# Designing a minibinder against a Bacteroidota ribonuclease P protein

The target was the ribonuclease P protein component from Bacteroidota, possibly a single domain of it.

Target sequence: MEEDFGKEYRMHLRTEIDSLFREGRKIHVFPFLSHVLEKPSDSPKFSVVISIPKAKIKQANQRNRMKRMVRECLRKNKEPLLKKTNDAGCLVHFSLVYLSEEVLDYPKLDTTIKQIINRICV

Starting minibinder: EDEIFKRMIDRLREAIEKLRNEAKSPEERRELALDALEKAALIIAAYEDEPEKADKVYELFDEAEKLA

Folding the sequences together gives this model.
Amino acid sequence: MEEDFGKEYRMHLRTEIDSLFREGRKIHVFPFLSHVLEKPSDSPKFSVVISIPKAKIKQANQRNRMKRMVRECLRKNKEPLLKKTNDAGCLVHFSLVYLSEEVLDYPKLDTTIKQIINRICV
Amino acid sequence: EDEIFKRMIDRLREAIEKLRNEAKSPEERRELALDALEKAALIIAAYEDEPEKADKVYELFDEAEKLA
């Protein structure tokens, strides 16, 4: 049962990432590289793919901690994204790719994520 | 069978070829490298459940880093 749901979820994720490569606009806020794609939707919302490559941050516990912090920053600062999706009647799908070997602390991540959200909403 | 993987890999290889052959300045080399690394990182995220495919992409990630 979970394997069947997992296959469908992973196929949708792969399709979404392929669409981001083809159609997404780039946003560059060091140390994140991002693509953003907006699609019409009856259920306005946003979704995110967070990638922290092990080649950059070797320890899995640090990668997992950073992913949790990034998600908390998104949760805390989601109102502009929700307003954009509602006003435009769209789903906003975006990626956050971390390309630094330095582990940022929460205040720096929060500042950076706010900047990215501002760039998504322009 | 996995046409999405093939297409993603083709795009990543194209980005690496640009990095290898078309960088005209250190700043352009950095931008082309970041583009290739970003593509690789997203493919890896999409294929976390298929380690053999993900490992192939990490090899390309390493190549892009060396070219930077």

All structures and binding outcomes here were computed, and none was measured.

## Helices 1 and 2 of the binder

The first candidate had lysine in place of binder Glu38, which had packed against target Leu33 and Val97 and hydrogen-bonded to His35. Predicted affinity decreased. Lysine kept that hydrogen bond but left Val97 and brought its positive charge near target Lys26, so repulsion may have contributed.

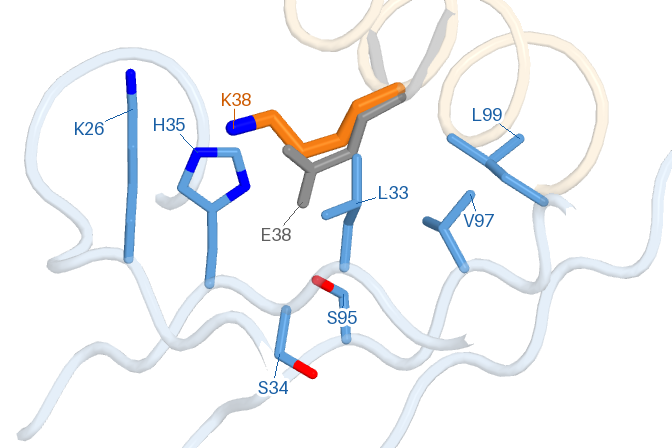
Lysine in place of Glu38 near target Lys26, Leu33, His35 and Val97, with the old side chain gray, the new one orange and target residues blue. Dashes in these pictures mark polar contacts in a single prediction; the text follows the consensus of the predictions, so the two can differ.

Next came arginine in place of Ile4, a helix 1 residue resting on target Arg14. The model made this candidate far less likely to bind. Arginine still touched Arg14, and a positive side chain probably suited that basic neighborhood poorly.

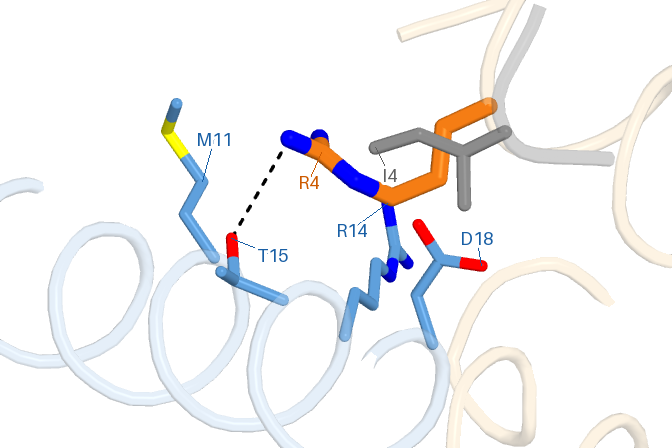
Arginine in place of Ile4, beside target Met11, Arg14, Thr15 and Asp18.

One candidate combined tyrosine in place of Arg7, proline in place of Glu50 and phenylalanine in place of Tyr58. Arg7 and Glu50 had formed salt bridges with target Asp18 and Arg14, respectively, and Tyr58 had hydrogen-bonded to the backbone of target Lys54. Predicted affinity fell sharply. Tyr7 reached target Phe21 and Arg22, but all three polar interactions were gone, and no single loss could be blamed.

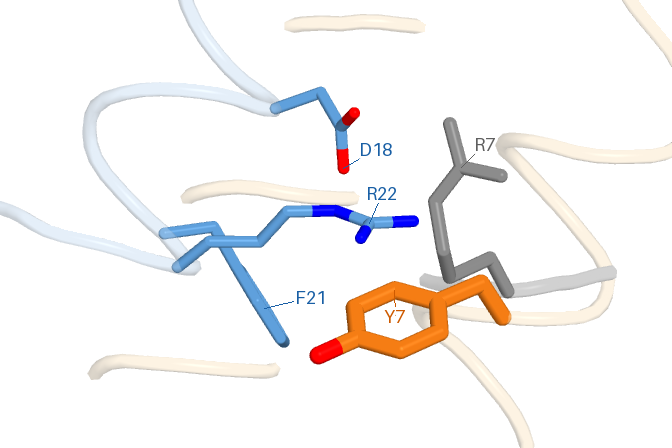
Tyrosine in place of Arg7, with target Asp18, Phe21 and Arg22.

Tyrosine in place of Ile4 was tried with glutamate in place of Ala41 and isoleucine in place of Tyr58. The old residues had touched target Arg14, Ser51 and Val97, and Lys54, in that order. The set was predicted to impair binding severely. Tyr4 shifted to target Thr15 and Asp18, Glu41 met Pro53 and lost the backbone hydrogen bond to Ser51, and Ile58 made no lasting contact. The larger side chains at 4 and 41 may have displaced the binder.

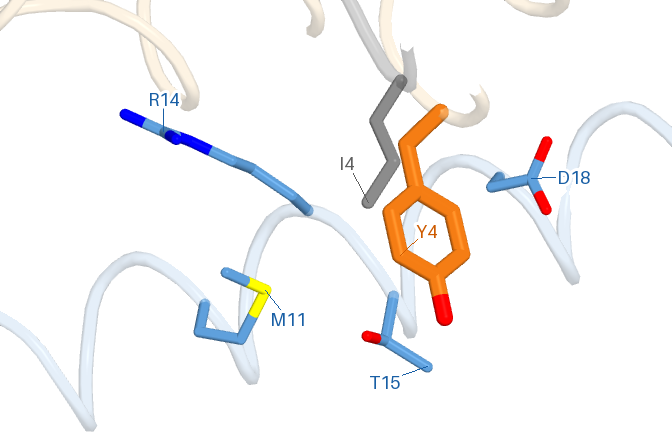
Tyrosine in place of Ile4, near target Met11, Arg14, Thr15 and Asp18.

## The binder's loop and the area around target Phe21

Leucine in place of Glu48 changed a binder loop residue that had paired with target Lys67. Predicted affinity stayed about the same. Leucine found no steady partner, suggesting that the salt bridge added little, as is common where water competes for the charges.

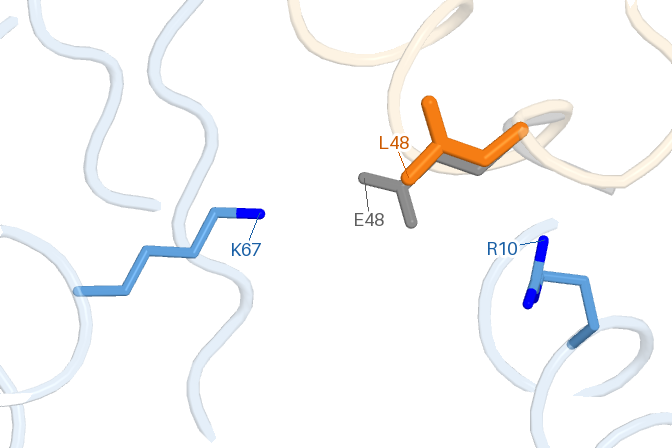
Leucine in place of Glu48, with target Arg10 and Lys67.

Alanine in place of Ile43 shortened a helix 2 side chain that lay against target Phe21. The candidate was about as likely to bind, by the model. Alanine no longer reached the ring, but other binder residues around it may have been enough.

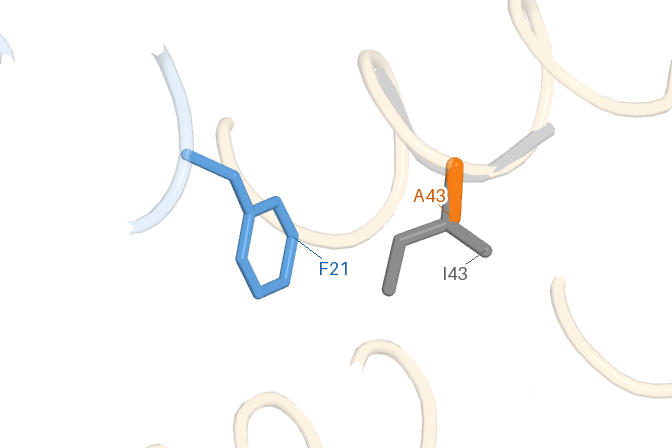
Alanine in place of Ile43, next to target Phe21.

Binder Met8 spanned target Arg14, Ile17, Asp18 and Phe21. With asparagine in place of Met8, predicted affinity hardly moved. Asparagine touched only Phe21, while binder Leu42 picked up Ile17, perhaps compensating.

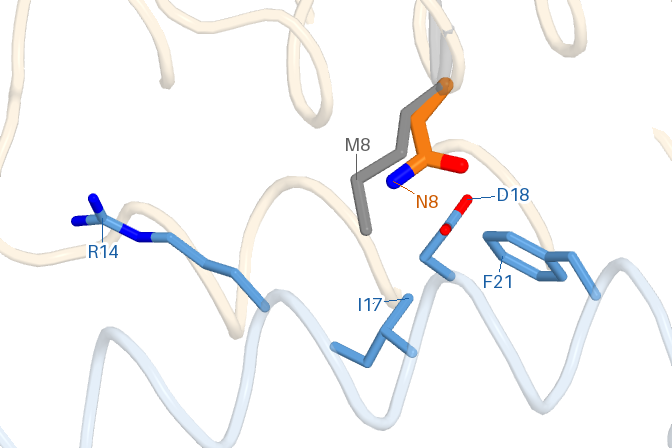
Asparagine in place of Met8, with target Arg14, Ile17, Asp18 and Phe21.

Asparagine in place of Arg13 altered a helix 1 position with no regular target contact. No real effect on binding was predicted. Asparagine also stayed clear of the interface, and the parent sequence was still the starting design.

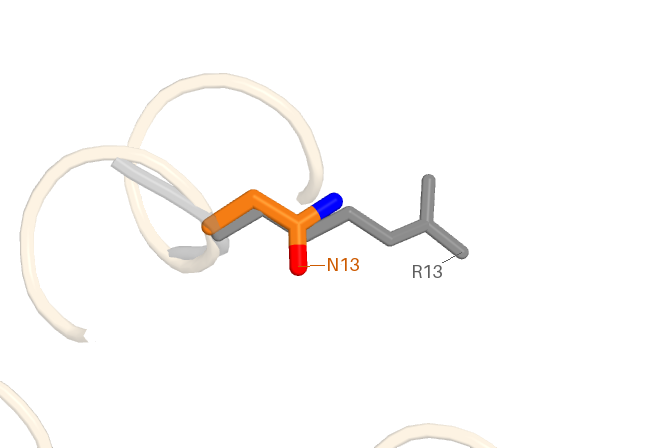
Asparagine in place of Arg13, with no target residue close enough to be drawn.

## Helix 2 against the target's strands, and neighboring contacts

Isoleucine in place of Leu34 changed the shape of a side chain packed against target Leu33. This substitution was predicted to impair binding. Isoleucine touched the same residue, so the contacts did not explain the decrease, although branching close to the backbone can fit poorly in a helix.

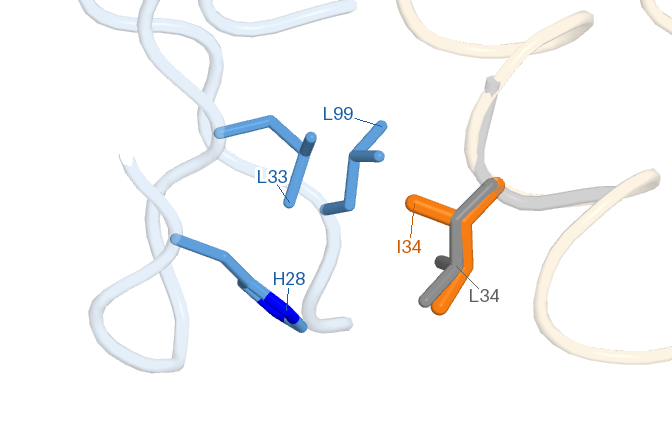
Isoleucine in place of Leu34, among target His28, Leu33 and Leu99.

Another candidate carried histidine in place of Ala41, which had sat on target Val97 with its backbone hydrogen-bonded to Ser51. Predicted affinity dropped steeply. Histidine met target Pro53 instead, while binder Leu37 lost target Leu99 and binder Tyr58 lost target Lys54. As with the earlier glutamate, there was probably too little room for a larger side chain.

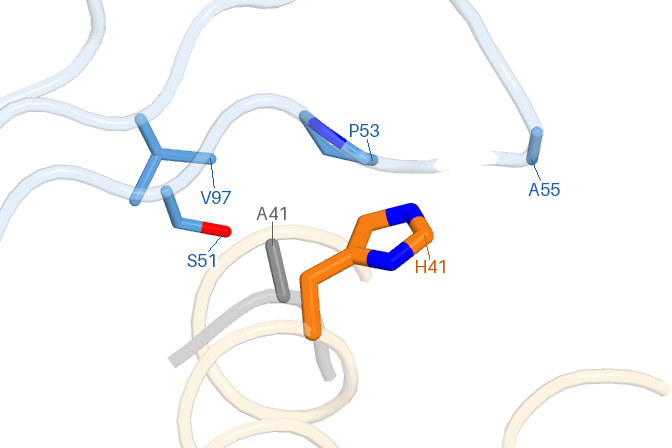
Histidine in place of Ala41, with target Ser51, Pro53, Ala55 and Val97.

Lysine in place of Leu34, serine in place of Leu37 and asparagine in place of Ala46 went in together. The originals had contacted target Leu33, Leu99 and Arg14, respectively. The candidate was much less likely to bind, by the model, and no reliable bound arrangement emerged. Making three nonpolar contact residues polar was a plausible cause, but their effects could not be separated.

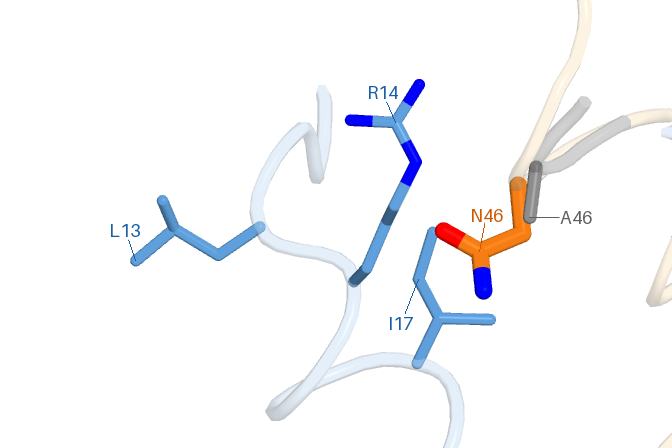
Asparagine in place of Ala46, near target Leu13, Arg14 and Ile17.

The next combination was glutamate in place of Asp35, glutamate in place of Lys39 and leucine in place of Phe61. Asp35 had paired with target Lys26, Lys39 had lain on target Phe21, and Phe61 had covered target Pro53, Ala55 and Lys56. A large decrease in affinity was predicted. The binder could not be placed with confidence, leaving no contacts from which to infer a cause.

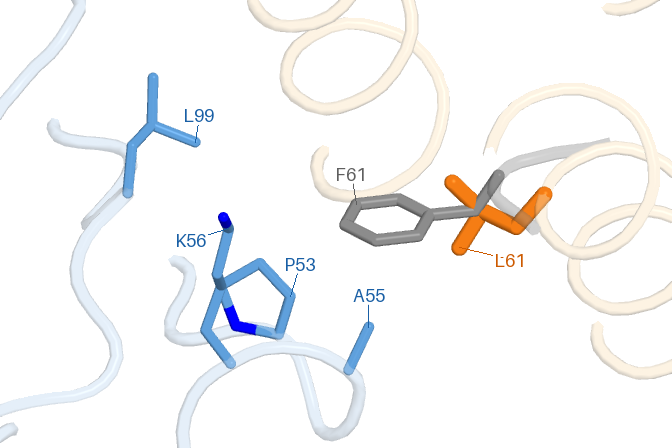
Leucine in place of Phe61, with target Pro53, Ala55, Lys56 and Leu99.

## The target's helical patch

Aspartate in place of Glu50 shortened a loop side chain that had formed a salt bridge with target Arg14. Predicted affinity was essentially unchanged. Aspartate did not hold the bridge, but binder Asp49 also paired with Arg14 and may have sufficed.

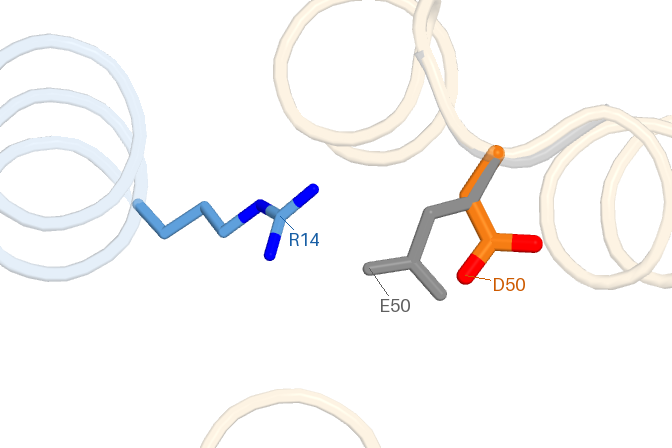
Aspartate in place of Glu50, beside target Arg14.

Binder Arg11 lay against target Phe21 and Arg22, close to the latter's positive charge. With phenylalanine in place of Arg11, predicted affinity increased. The ring kept both contacts without the repulsion, and probably suited both the aromatic Phe21 and the flat guanidinium group of Arg22. This candidate became the parent sequence.

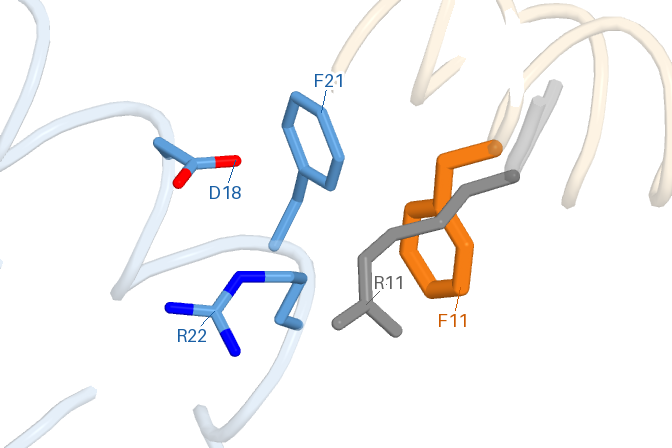
Phenylalanine in place of Arg11, with target Asp18, Phe21 and Arg22.

## Along helix 2 and its flanks

Alanine in place of Glu38, glutamine in place of Ala45 and alanine in place of Tyr58 were then combined. Glu38 had touched target Leu33, His35 and Val97, Ala45 had touched Ser51, and Tyr58 had touched Pro53 and Lys54. Together they were predicted to improve binding, and all three were carried forward. Ala38 retained target Leu33 and Val97, Gln45 added a hydrogen bond to the backbone of target Ile50, and Ala58 lost contact. Binder Ala41 moved from target Ser51 and Val97 to Pro53. Helix 2 may have settled into a better fit, though no substitution could be credited alone.

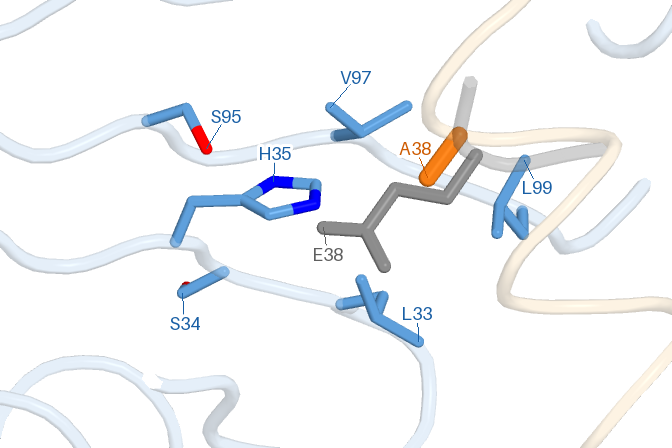
Alanine in place of Glu38, with target Leu33, His35, Val97 and Leu99.

In that parent sequence, binder Leu34 rested on target His28 and Leu99. Alanine in place of Leu34 gave a candidate more likely to bind, by the model, and it was kept. Alanine packed against target His28 and Leu33, and binder Asp35 gained a hydrogen bond to target His35. A small, helix-favoring residue probably allowed a closer approach, consistent with the poorer showing of isoleucine.

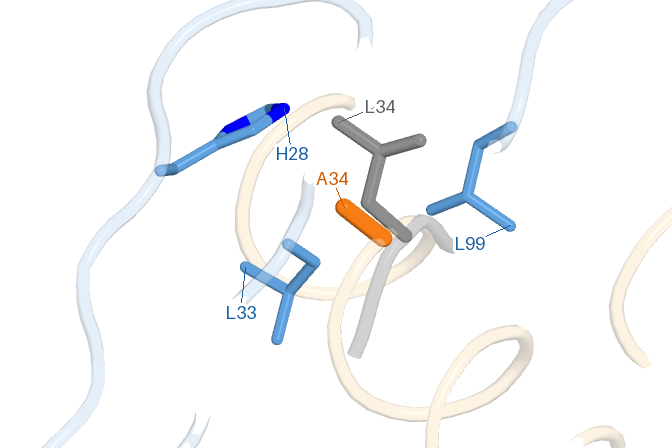
Alanine in place of Leu34, among target His28, Leu33 and Leu99.

Lysine in place of Ile43 revisited the contact with target Phe21. Predicted affinity decreased greatly. Lysine reached target Ile17 and Phe21, while binder Ile4 and Met8 came away from target Arg14. Since alanine had been tolerated here, the likely trouble was a long, charged side chain intruding on a hydrophobic patch.

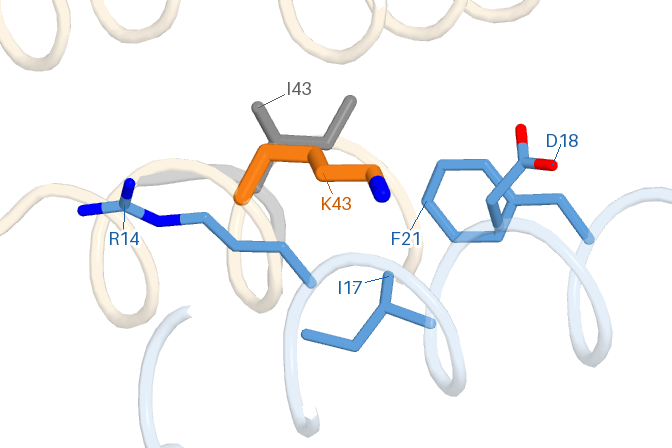
Lysine in place of Ile43, with target Arg14, Ile17, Asp18 and Phe21.

Glycine in place of Met8 came with arginine in place of Lys24 and aspartate in place of Glu48. Met8 still touched target Arg14, Ile17, Asp18 and Phe21, whereas neither loop residue had a steady partner in this parent sequence. The likelihood of binding was about the same, by the model. Gly8 and Arg24 made no lasting contact, and Asp48 paired with target Arg10. That bridge might have offset a loss, but the earlier asparagine also suggested that Met8 was dispensable.

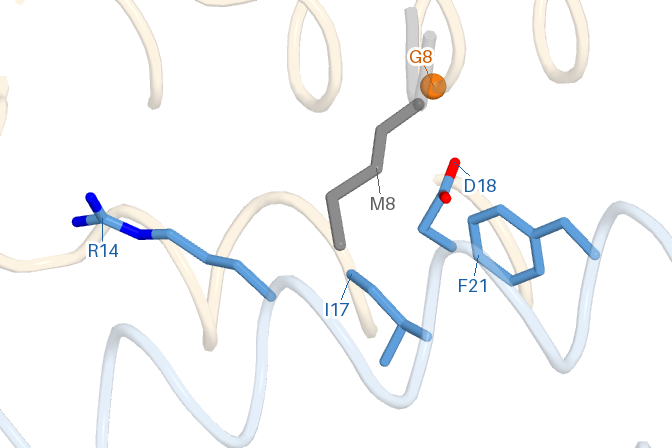
Glycine in place of Met8, with target Arg14, Ile17, Asp18 and Phe21.

Glutamine in place of Ala38 enlarged a side chain sitting on target Leu33 and Val97. It was predicted to impair binding strongly. Glutamine kept both contacts, but binder Glu31 and Ala34 lost target His28, and Ala34 also lost Leu33. The added bulk probably lifted this end of helix 2, and the parent sequence was retained.

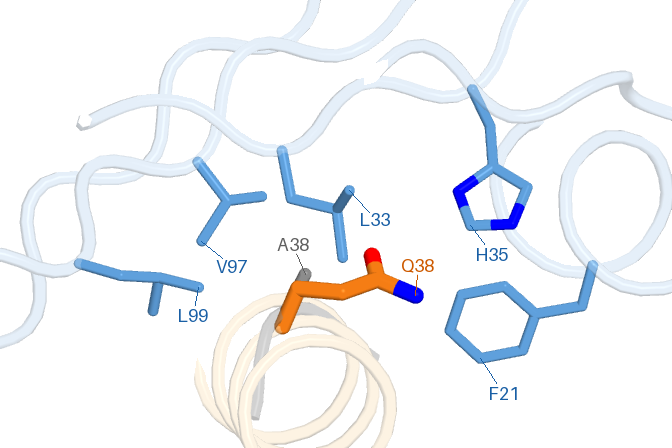
Glutamine in place of Ala38, near target Phe21, Leu33, His35, Val97 and Leu99.

## What the predictions favored at this interface

The best design carried Phe11, Ala34, Ala38, Gln45 and Ala58. Its predicted affinity was far higher than that of the starting design, and its interface was modelled with confidence.

Final sequence: EDEIFKRMIDFLREAIEKLRNEAKSPEERRELAADALAKAALIIQAYEDEPEKADKVAELFDEAEKLA

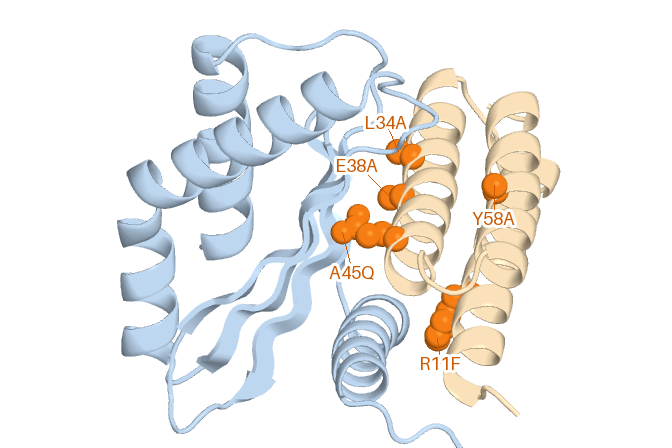
The final complex, with the target pale blue, the binder pale orange and the side chains that differ from the start as orange spheres.

The predictions favored a helix 2 lying close against the target's strands, with alanine at binder positions 34, 38 and 41 facing target His28, Leu33, Val97 and Pro53. Binder Leu37 and Leu42 supplied larger hydrophobic contacts, and Asp35 paired with target Lys26, though none was tested alone. Gln45 hydrogen-bonded to target Ile50 and Ser51, but its benefit was never isolated.

On the target's helical patch, the predictions favored an aromatic ring at binder position 11 against target Phe21 and Arg22, and nonpolar residues at 4 and 43. Binder Arg7 and Asp49 complemented target Asp18 and Arg14, while positions 8, 13 and 48, and the side-chain length at 50, appeared forgiving. The changes to avoid, by the model, were positive charge at 4, 38 or 43, isoleucine at 34, and added bulk at 38 or 41.